The target is a molybdenum cofactor carrier from Planctomycetia.

Target sequence: MRLVRVISGGQTGADRAALVAAKAAGLATGGWMPKGFLAHDGERPEFASLYGLREHESPRYPPRTALNVKESDATLRFATDWASPGEALTLKMIERYGRPHLDVTPGRGETVATVVEWLRHHDPHVLNVAGNSERTSPGIEAFVTAFLADVFAQLVRPI

Starting nanobody, numbered sequentially rather than by an antibody scheme: EVQLVESGGRLVRTGGSLRLSCAASGLIGDMDVFSWFRQAPGKEREVVADIVFKRGITWHADFVKGRFTISRDNAKNTVYLQMNSLKPEDTAVYYCARGHVFGSPSDWHWGQGTQVTVSS

Co-folded model of the target and the binder:
Amino acid sequence: MRLVRVISGGQTGADRAALVAAKAAGLATGGWMPKGFLAHDGERPEFASLYGLREHESPRYPPRTALNVKESDATLRFATDWASPGEALTLKMIERYGRPHLDVTPGRGETVATVVEWLRHHDPHVLNVAGNSERTSPGIEAFVTAFLADVFAQLVRPI
Amino acid sequence: EVQLVESGGRLVRTGGSLRLSCAASGLIGDMDVFSWFRQAPGKEREVVADIVFKRGITWHADFVKGRFTISRDNAKNTVYLQMNSLKPEDTAVYYCARGHVFGSPSDWHWGQGTQVTVSS
Repeated sequence: MRLVRVISGGQTGADRAALVAAKAAGLATGGWMPKGFLAHDGERPEFASLYGLREHESPRYPPRTALNVKESDATLRFATDWASPGEALTLKMIERYGRPHLDVTPGRGETVATVVEWLRHHDPHVLNVAGNSERTSPGIEAFVTAFLADVFAQLVRPI
Repeated sequence: EVQLVESGGRLVRTGGSLRLSCAASGLIGDMDVFSWFRQAPGKEREVVADIVFKRGITWHADFVKGRFTISRDNAKNTVYLQMNSLKPEDTAVYYCARGHVFGSPSDWHWGQGTQVTVSS
């Protein structure tokens, strides 16, 4: 398995969960945030040292979303609302850069095993994680954190 | 209902200064962005500057850096564009637009525009 880094946009929800779970699993972290390290719960400049996140010059989200897709080998998404502006934007960038992606809806049957198989198939060096914010999908951050902890535990095992 | 009322466009000499205003009605969300765009005759509309209204975080296009400054007044729900060292190339209709930080400008609310003319 070549996965060494998990990146996201640093937003609450799926983005934040990915950074927490990846760091706990011993994976490197990173990604781009809007100018000011802008997120729903405040400006998060501490994420530069904690997760290796970088600040885009634009305070708008589209430029940093584009970079996170472009600078990764695959995108894994978690959402209960797939029609949200954030998910629409991420899909456009995935299609623009021709990156493989997998969509996981909590409670809809995509399992840890499904995601592990997908990751083994695509063998990404850098994985981008995106999806709903906690504001859009209350409870998603906790779900994704636990889900990804299980995924990464299976991926980093010797066999 | 969201309304944007621009004001302040007029004729100025090269090297002069001008301040544009954009007064917004309705509640402003914590992730709302206001932008100034401009459109010169025969050209496409181009973004000049952005501000995340509640946070005060700004961005300026390279062609105006050091000359134009976007700002806002929270109490008046108003966004400004301070324009200094004006050049004839800055002649355009200037538009205020408002949307969400995730959104596309095509889906934003737009003002009617205010004409800025810079004479040599």

All structures and binding effects described here are computed predictions, not measurements.

Q: How does Val101→Met, in the binder's CDR3, compare with the starting design?

A: It ranks far lower. Val101 rests against target Tyr61, and their backbones share a hydrogen bond. With methionine, the binder cannot be placed reliably on the target, so there are no new contacts to compare. The short, branched valine may hold the backbone in position better than a long, flexible side chain. The starting design remains the current lead.

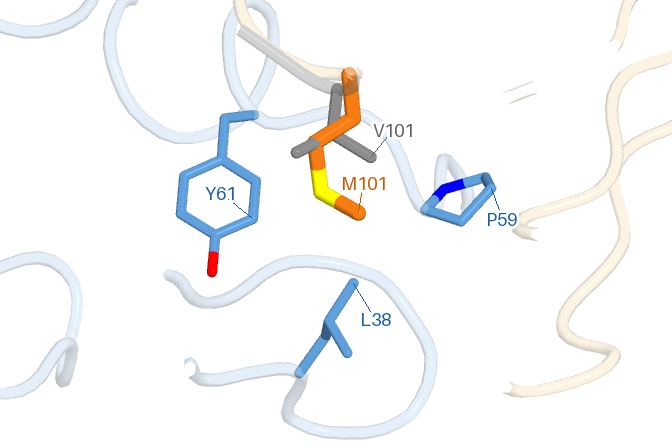
Val101→Met is laid onto the earlier pose, with the old side chain gray, the new one orange, and target Leu38, Pro59 and Tyr61 blue. The close-ups each come from a single predicted structure, whose polar contacts are dashed; some don't hold up in repeat predictions, and the text doesn't count them.

Q: What is the effect of Ser104→Glu, also in CDR3?

A: It is predicted to be strongly beneficial, and the variant becomes the current lead. Serine has no stable contact with the target, whereas glutamate brushes target Arg60, Leu89 and Lys92. Binder Pro105 also settles against target Arg60. A negative charge near two basic side chains plausibly helps, although such light contacts do not fully explain so large a gain.

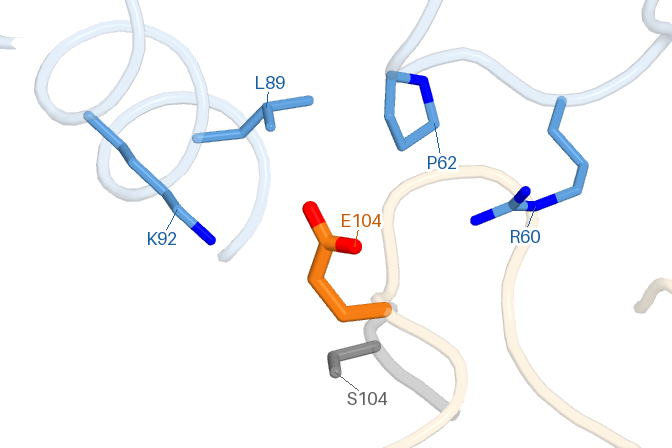
Ser104→Glu is shown with target Arg60, Pro62, Leu89 and Lys92.

Q: With Glu104 in place, how does Phe102→Glu in CDR3 fare?

A: It scores far above the current lead and replaces it, so both glutamates are carried forward. Phenylalanine lies against target Tyr61 and Gly86. Glutamate keeps the Tyr61 contact and adds a hydrogen bond to target His40. That polar partnership appears to outweigh two losses: binder Ile57 leaves target Leu38, and binder Gly103 loses its backbone hydrogen bond to target Arg60.

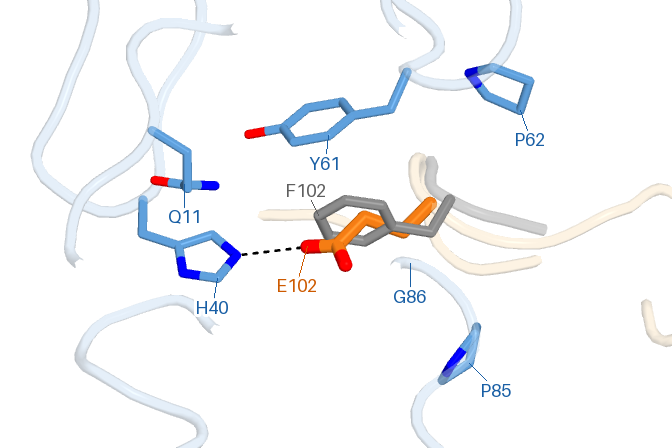
Phe102→Glu is shown with target Gln11, His40, Tyr61 and Gly86.

Q: What does Asp30→Glu do in the binder's CDR1?

A: It is predicted to be deleterious. Asp30 forms a salt bridge with target Arg135, while glutamate finds no lasting partner. The charge is unchanged, so the extra methylene probably puts the carboxylate out of position. A salt bridge gained between binder Arg55 and target Glu43 does not compensate, and Asp30 stays.

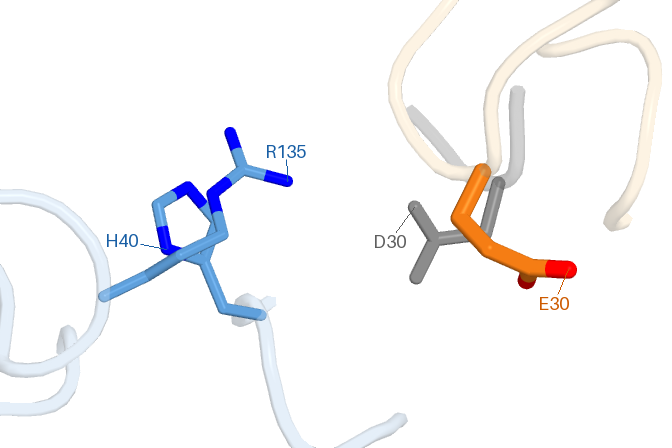
Asp30→Glu is shown beside target His40 and Arg135.

Q: Where does the CDR3 substitution Trp108→Gln rank?

A: It ranks about level with the current lead and is not kept. Tryptophan presses against target Arg60, and glutamine hydrogen-bonds to it instead. That arginine also gains packing from binder Val33, a hydrogen bond from binder Ser35 and a salt bridge from binder Asp50.

In exchange, binder Met31 and Ile57 lose contact with target Tyr61 and Pro59, respectively, and binder Glu104 loses the salt bridge it makes to target Lys92 in the current lead. The gains and losses seem to cancel.

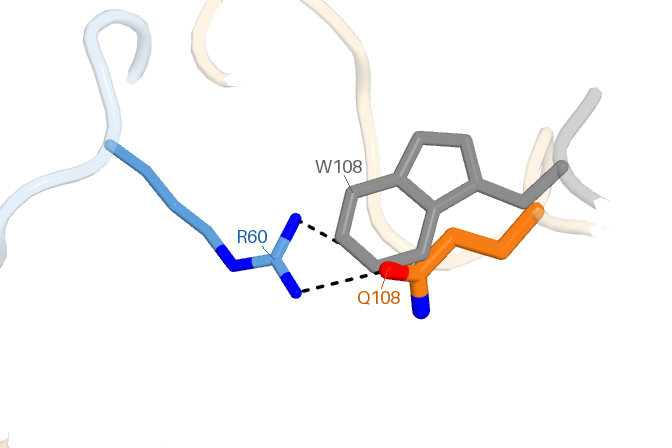
Trp108→Gln is shown beside target Arg60.

Q: How does Asp30→Thr in CDR1 compare with the current lead?

A: It scores below it and is set aside. Threonine only grazes target Arg135 and, being uncharged, cannot replace the aspartate's salt bridge. A small polar side chain seems insufficient here.

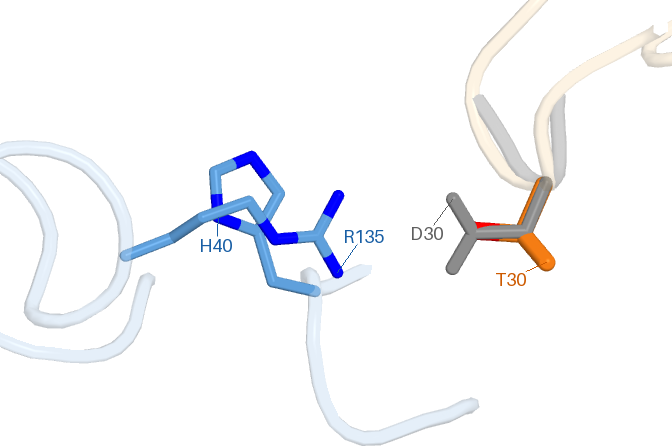
Asp30→Thr is shown with target His40 and Arg135.

Q: What follows from Val52→Leu in the binder's CDR2?

A: The variant ranks far lower, so valine stays. Val52 sits against both Leu38 and Pro59 of the target, but leucine keeps only Leu38. Binder Met31, Ile57 and Trp59 also lose their respective contacts with target Tyr61, Glu43 and Pro59, although binder Val33 now meets target Arg60 and binder Arg55 meets target Glu43. Both side chains are hydrophobic, which points to shape: the larger leucine may unsettle a closely fitted patch.

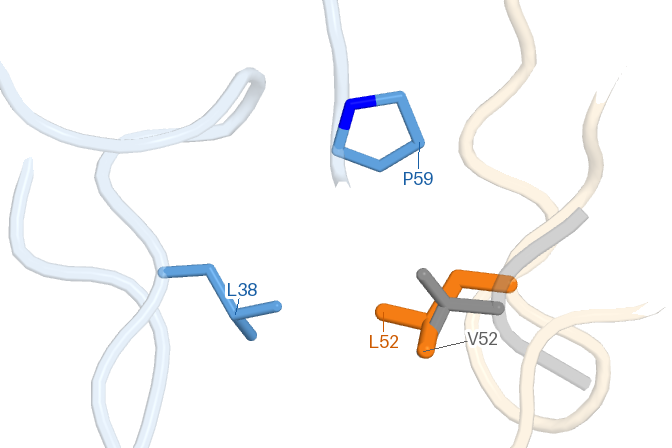
Val52→Leu is shown with target Leu38 and Pro59.

Q: What is predicted for Glu102→Tyr in CDR3?

A: It is predicted to be deleterious, and Glu102 is retained. Tyrosine lies against target Tyr61 and Gly86 and hydrogen-bonds to target Gln11, but the bond to target His40 is gone. The two hydrogen bonds are apparently not interchangeable, or the negative charge itself matters.

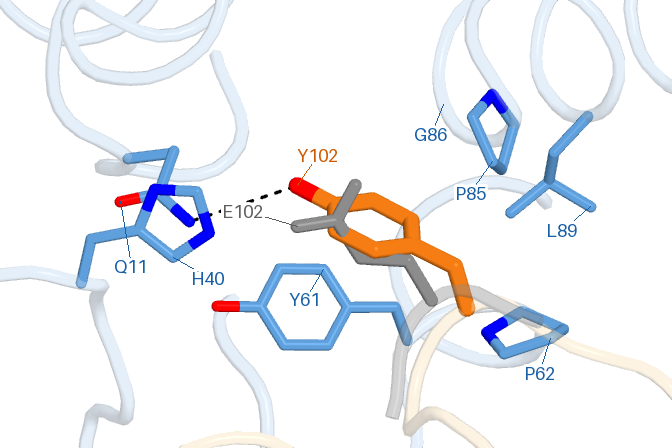
Glu102→Tyr is shown with target Gln11, His40, Tyr61 and Gly86.

Q: How does the binder fare with Arg55→Phe in CDR2?

A: It scores far below the current lead, which stands. Arg55 leans on target Leu38 and hydrogen-bonds to the backbone of target Ala39. The phenylalanine variant has no dependable modelled placement, so its contacts cannot be read. A plausible cause is that the ring offers hydrophobic surface without arginine's hydrogen-bond donors or charge.

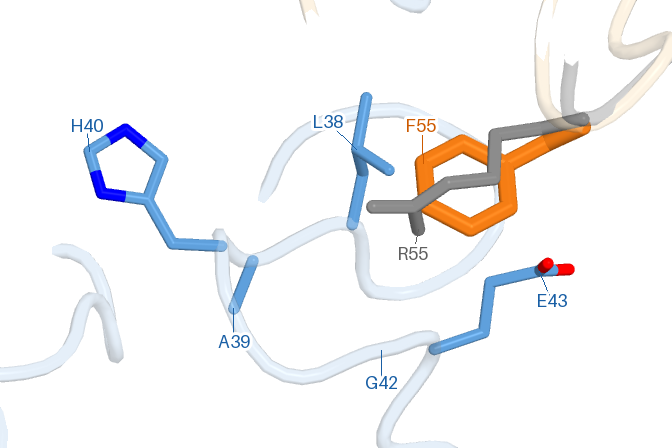
Arg55→Phe is laid onto the earlier pose, near target Leu38, Ala39 and Glu43.

Q: What about Arg55→Gly at the same position?

A: This variant also ranks far lower and is dropped. With no side chain, glycine gives up the contacts with target Leu38 and Ala39 and only skims target Glu43. Elsewhere, binder Met31 parts from target Tyr61, and binder Pro105 from target Arg60. Arginine therefore seems to help seat the wider interface.

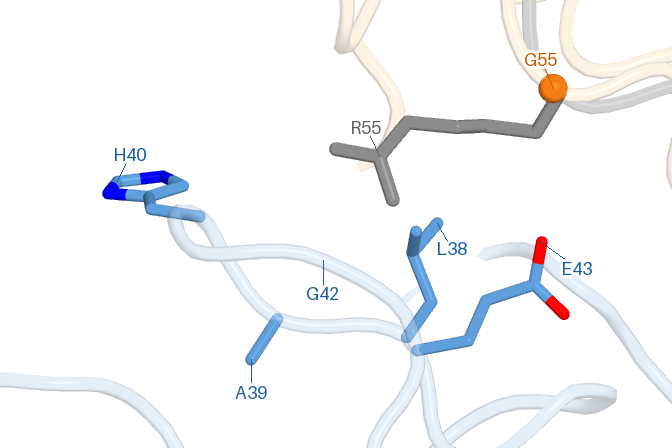
Arg55→Gly is shown with target Leu38, Ala39 and Glu43.

Q: What is the effect of Thr58→Asp in CDR2?

A: It is predicted to be neutral, and Thr58 stays. Both residues hydrogen-bond to target Lys35 through their backbone. Aspartate adds a salt bridge to that lysine, and binder Gly103 regains its backbone bond to target Arg60. The added contacts bring no clear benefit, perhaps because pairing the charges only repays the cost of removing water from them.

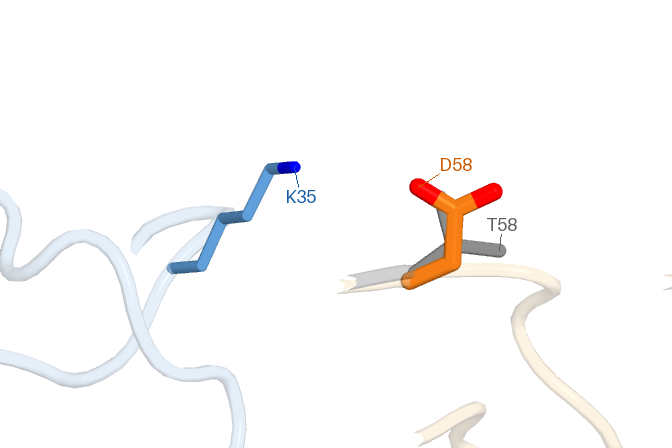
Thr58→Asp is shown beside target Lys35.

Q: Where does Asp30→Tyr in CDR1 rank?

A: It ranks far lower than the current lead and is not kept. The salt bridge to target Arg135 gives way to glancing contacts with target His40 and Gly42. Binder Trp59 gains a contact with target Ser58, but binder Val52 loses target Leu38. Besides removing the charge, the bulky ring may disturb neighbouring packing, which would explain a larger penalty than with glutamate or threonine.

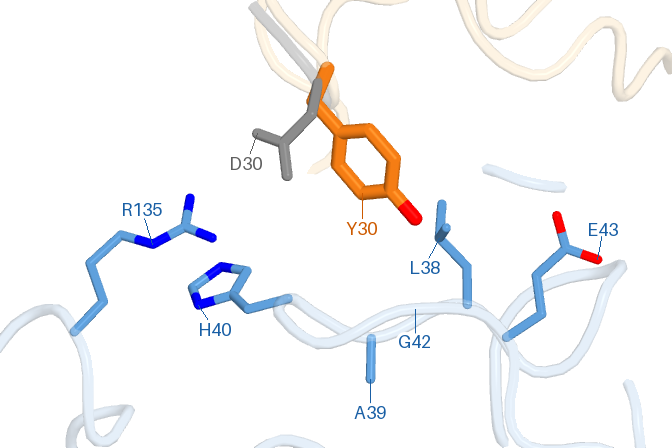
Asp30→Tyr is shown with target Leu38, His40, Gly42 and Arg135.

Q: How does Glu102→Trp in CDR3 compare?

A: It scores below the current lead, so glutamate remains. Tryptophan covers target Tyr61, Gly86 and Leu89, and binder Ile57 regains target Leu38, but the hydrogen bond to target His40 is lost. All three aromatic residues tried here trail glutamate, suggesting that an acidic partner for His40 is worth more than extra packing.

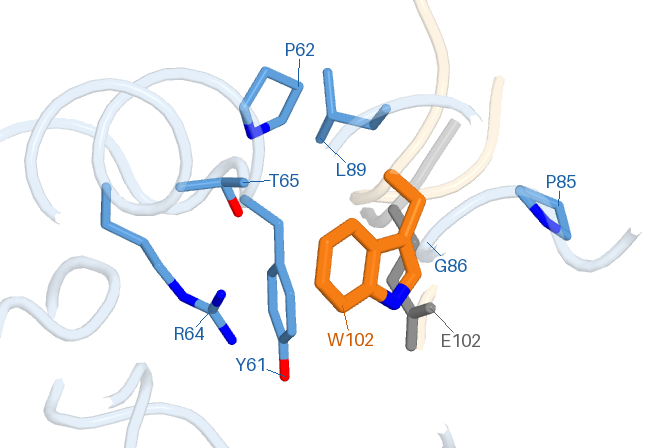
Glu102→Trp is shown with target Tyr61, Gly86 and Leu89.

Q: What does Arg55→Tyr do in CDR2?

A: It is predicted to be deleterious, and Arg55 stays. The binder adopts a different pose, with tyrosine against target Lys92 in place of arginine's contacts with target Leu38 and Ala39. The penalty is smaller than with phenylalanine or glycine, but because the pose has changed, this is no evidence that tyrosine suits the original site.

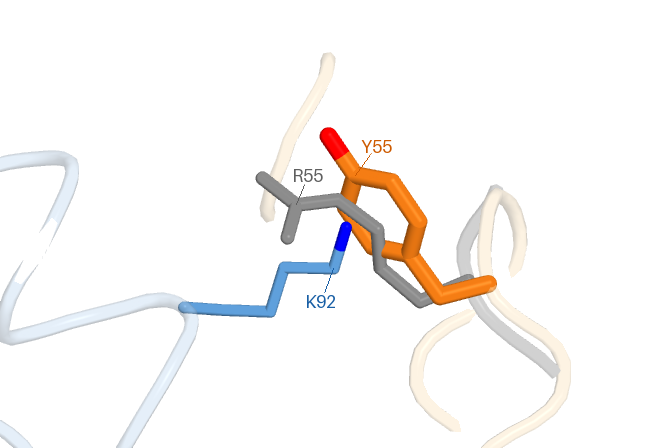
Arg55→Tyr is shown near target Lys92, with the old binder laid onto the new pose.

Q: How does Gly103→Gln in CDR3 fare?

A: It scores about the same as the current lead and is not adopted. Glycine makes only faint contact with target Arg60 and Pro62, whereas glutamine rests on target Pro85. Target Arg60 gains packing from binder Val33 and a salt bridge from binder Asp50, but loses binder Pro105. Binder Glu104 also comes against target Leu89. There appears to be room for a side chain here, with no net advantage from this one.

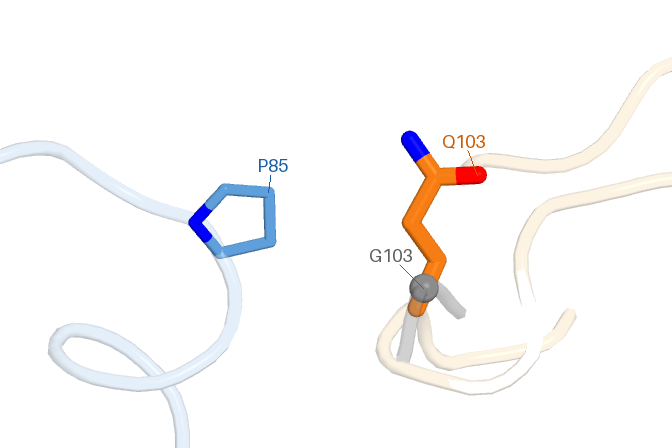
Gly103→Gln is shown beside target Pro85.

The best design in the series carries Phe102→Glu and Ser104→Glu. It ranks far higher than the starting design, and its interface is predicted with confidence.

Final sequence: EVQLVESGGRLVRTGGSLRLSCAASGLIGDMDVFSWFRQAPGKEREVVADIVFKRGITWHADFVKGRFTISRDNAKNTVYLQMNSLKPEDTAVYYCARGHVEGEPSDWHWGQGTQVTVSS

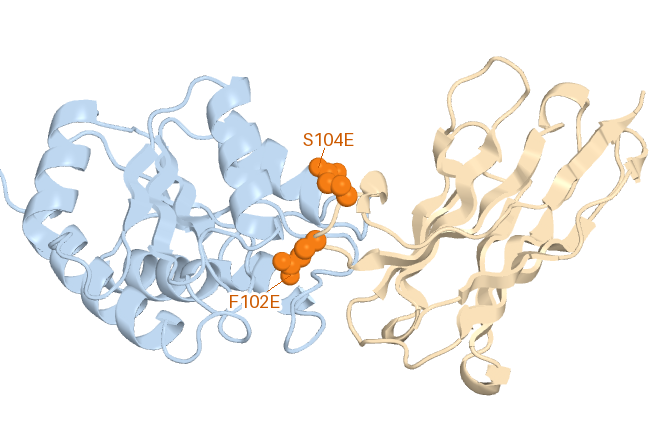
The whole final complex is shown with the target pale blue, the binder pale orange, and the side chains from Phe102→Glu and Ser104→Glu as orange spheres.

Against this target, the predictions favor three well-placed acidic residues on the binder: Asp30 for target Arg135, Glu102 for target His40 and Glu104 for target Lys92. They also favor compact valines at binder position 52, against target Leu38 and Pro59, and position 101, against target Tyr61. At binder position 55 they favor arginine, which combines packing with a hydrogen bond to the target's backbone. Binder Met31, Ile57, Trp59 and Pro105 supply further modelled packing, though no variant tests them directly.

The substitutions to avoid are aromatic rings at binder positions 30, 55 and 102, longer side chains in place of the two valines, glycine at 55, and lengthening or neutralizing Asp30. Binder positions 58, 103 and 108 each tolerate the one alternative tried, but the new contacts there bring no predicted gain in binding.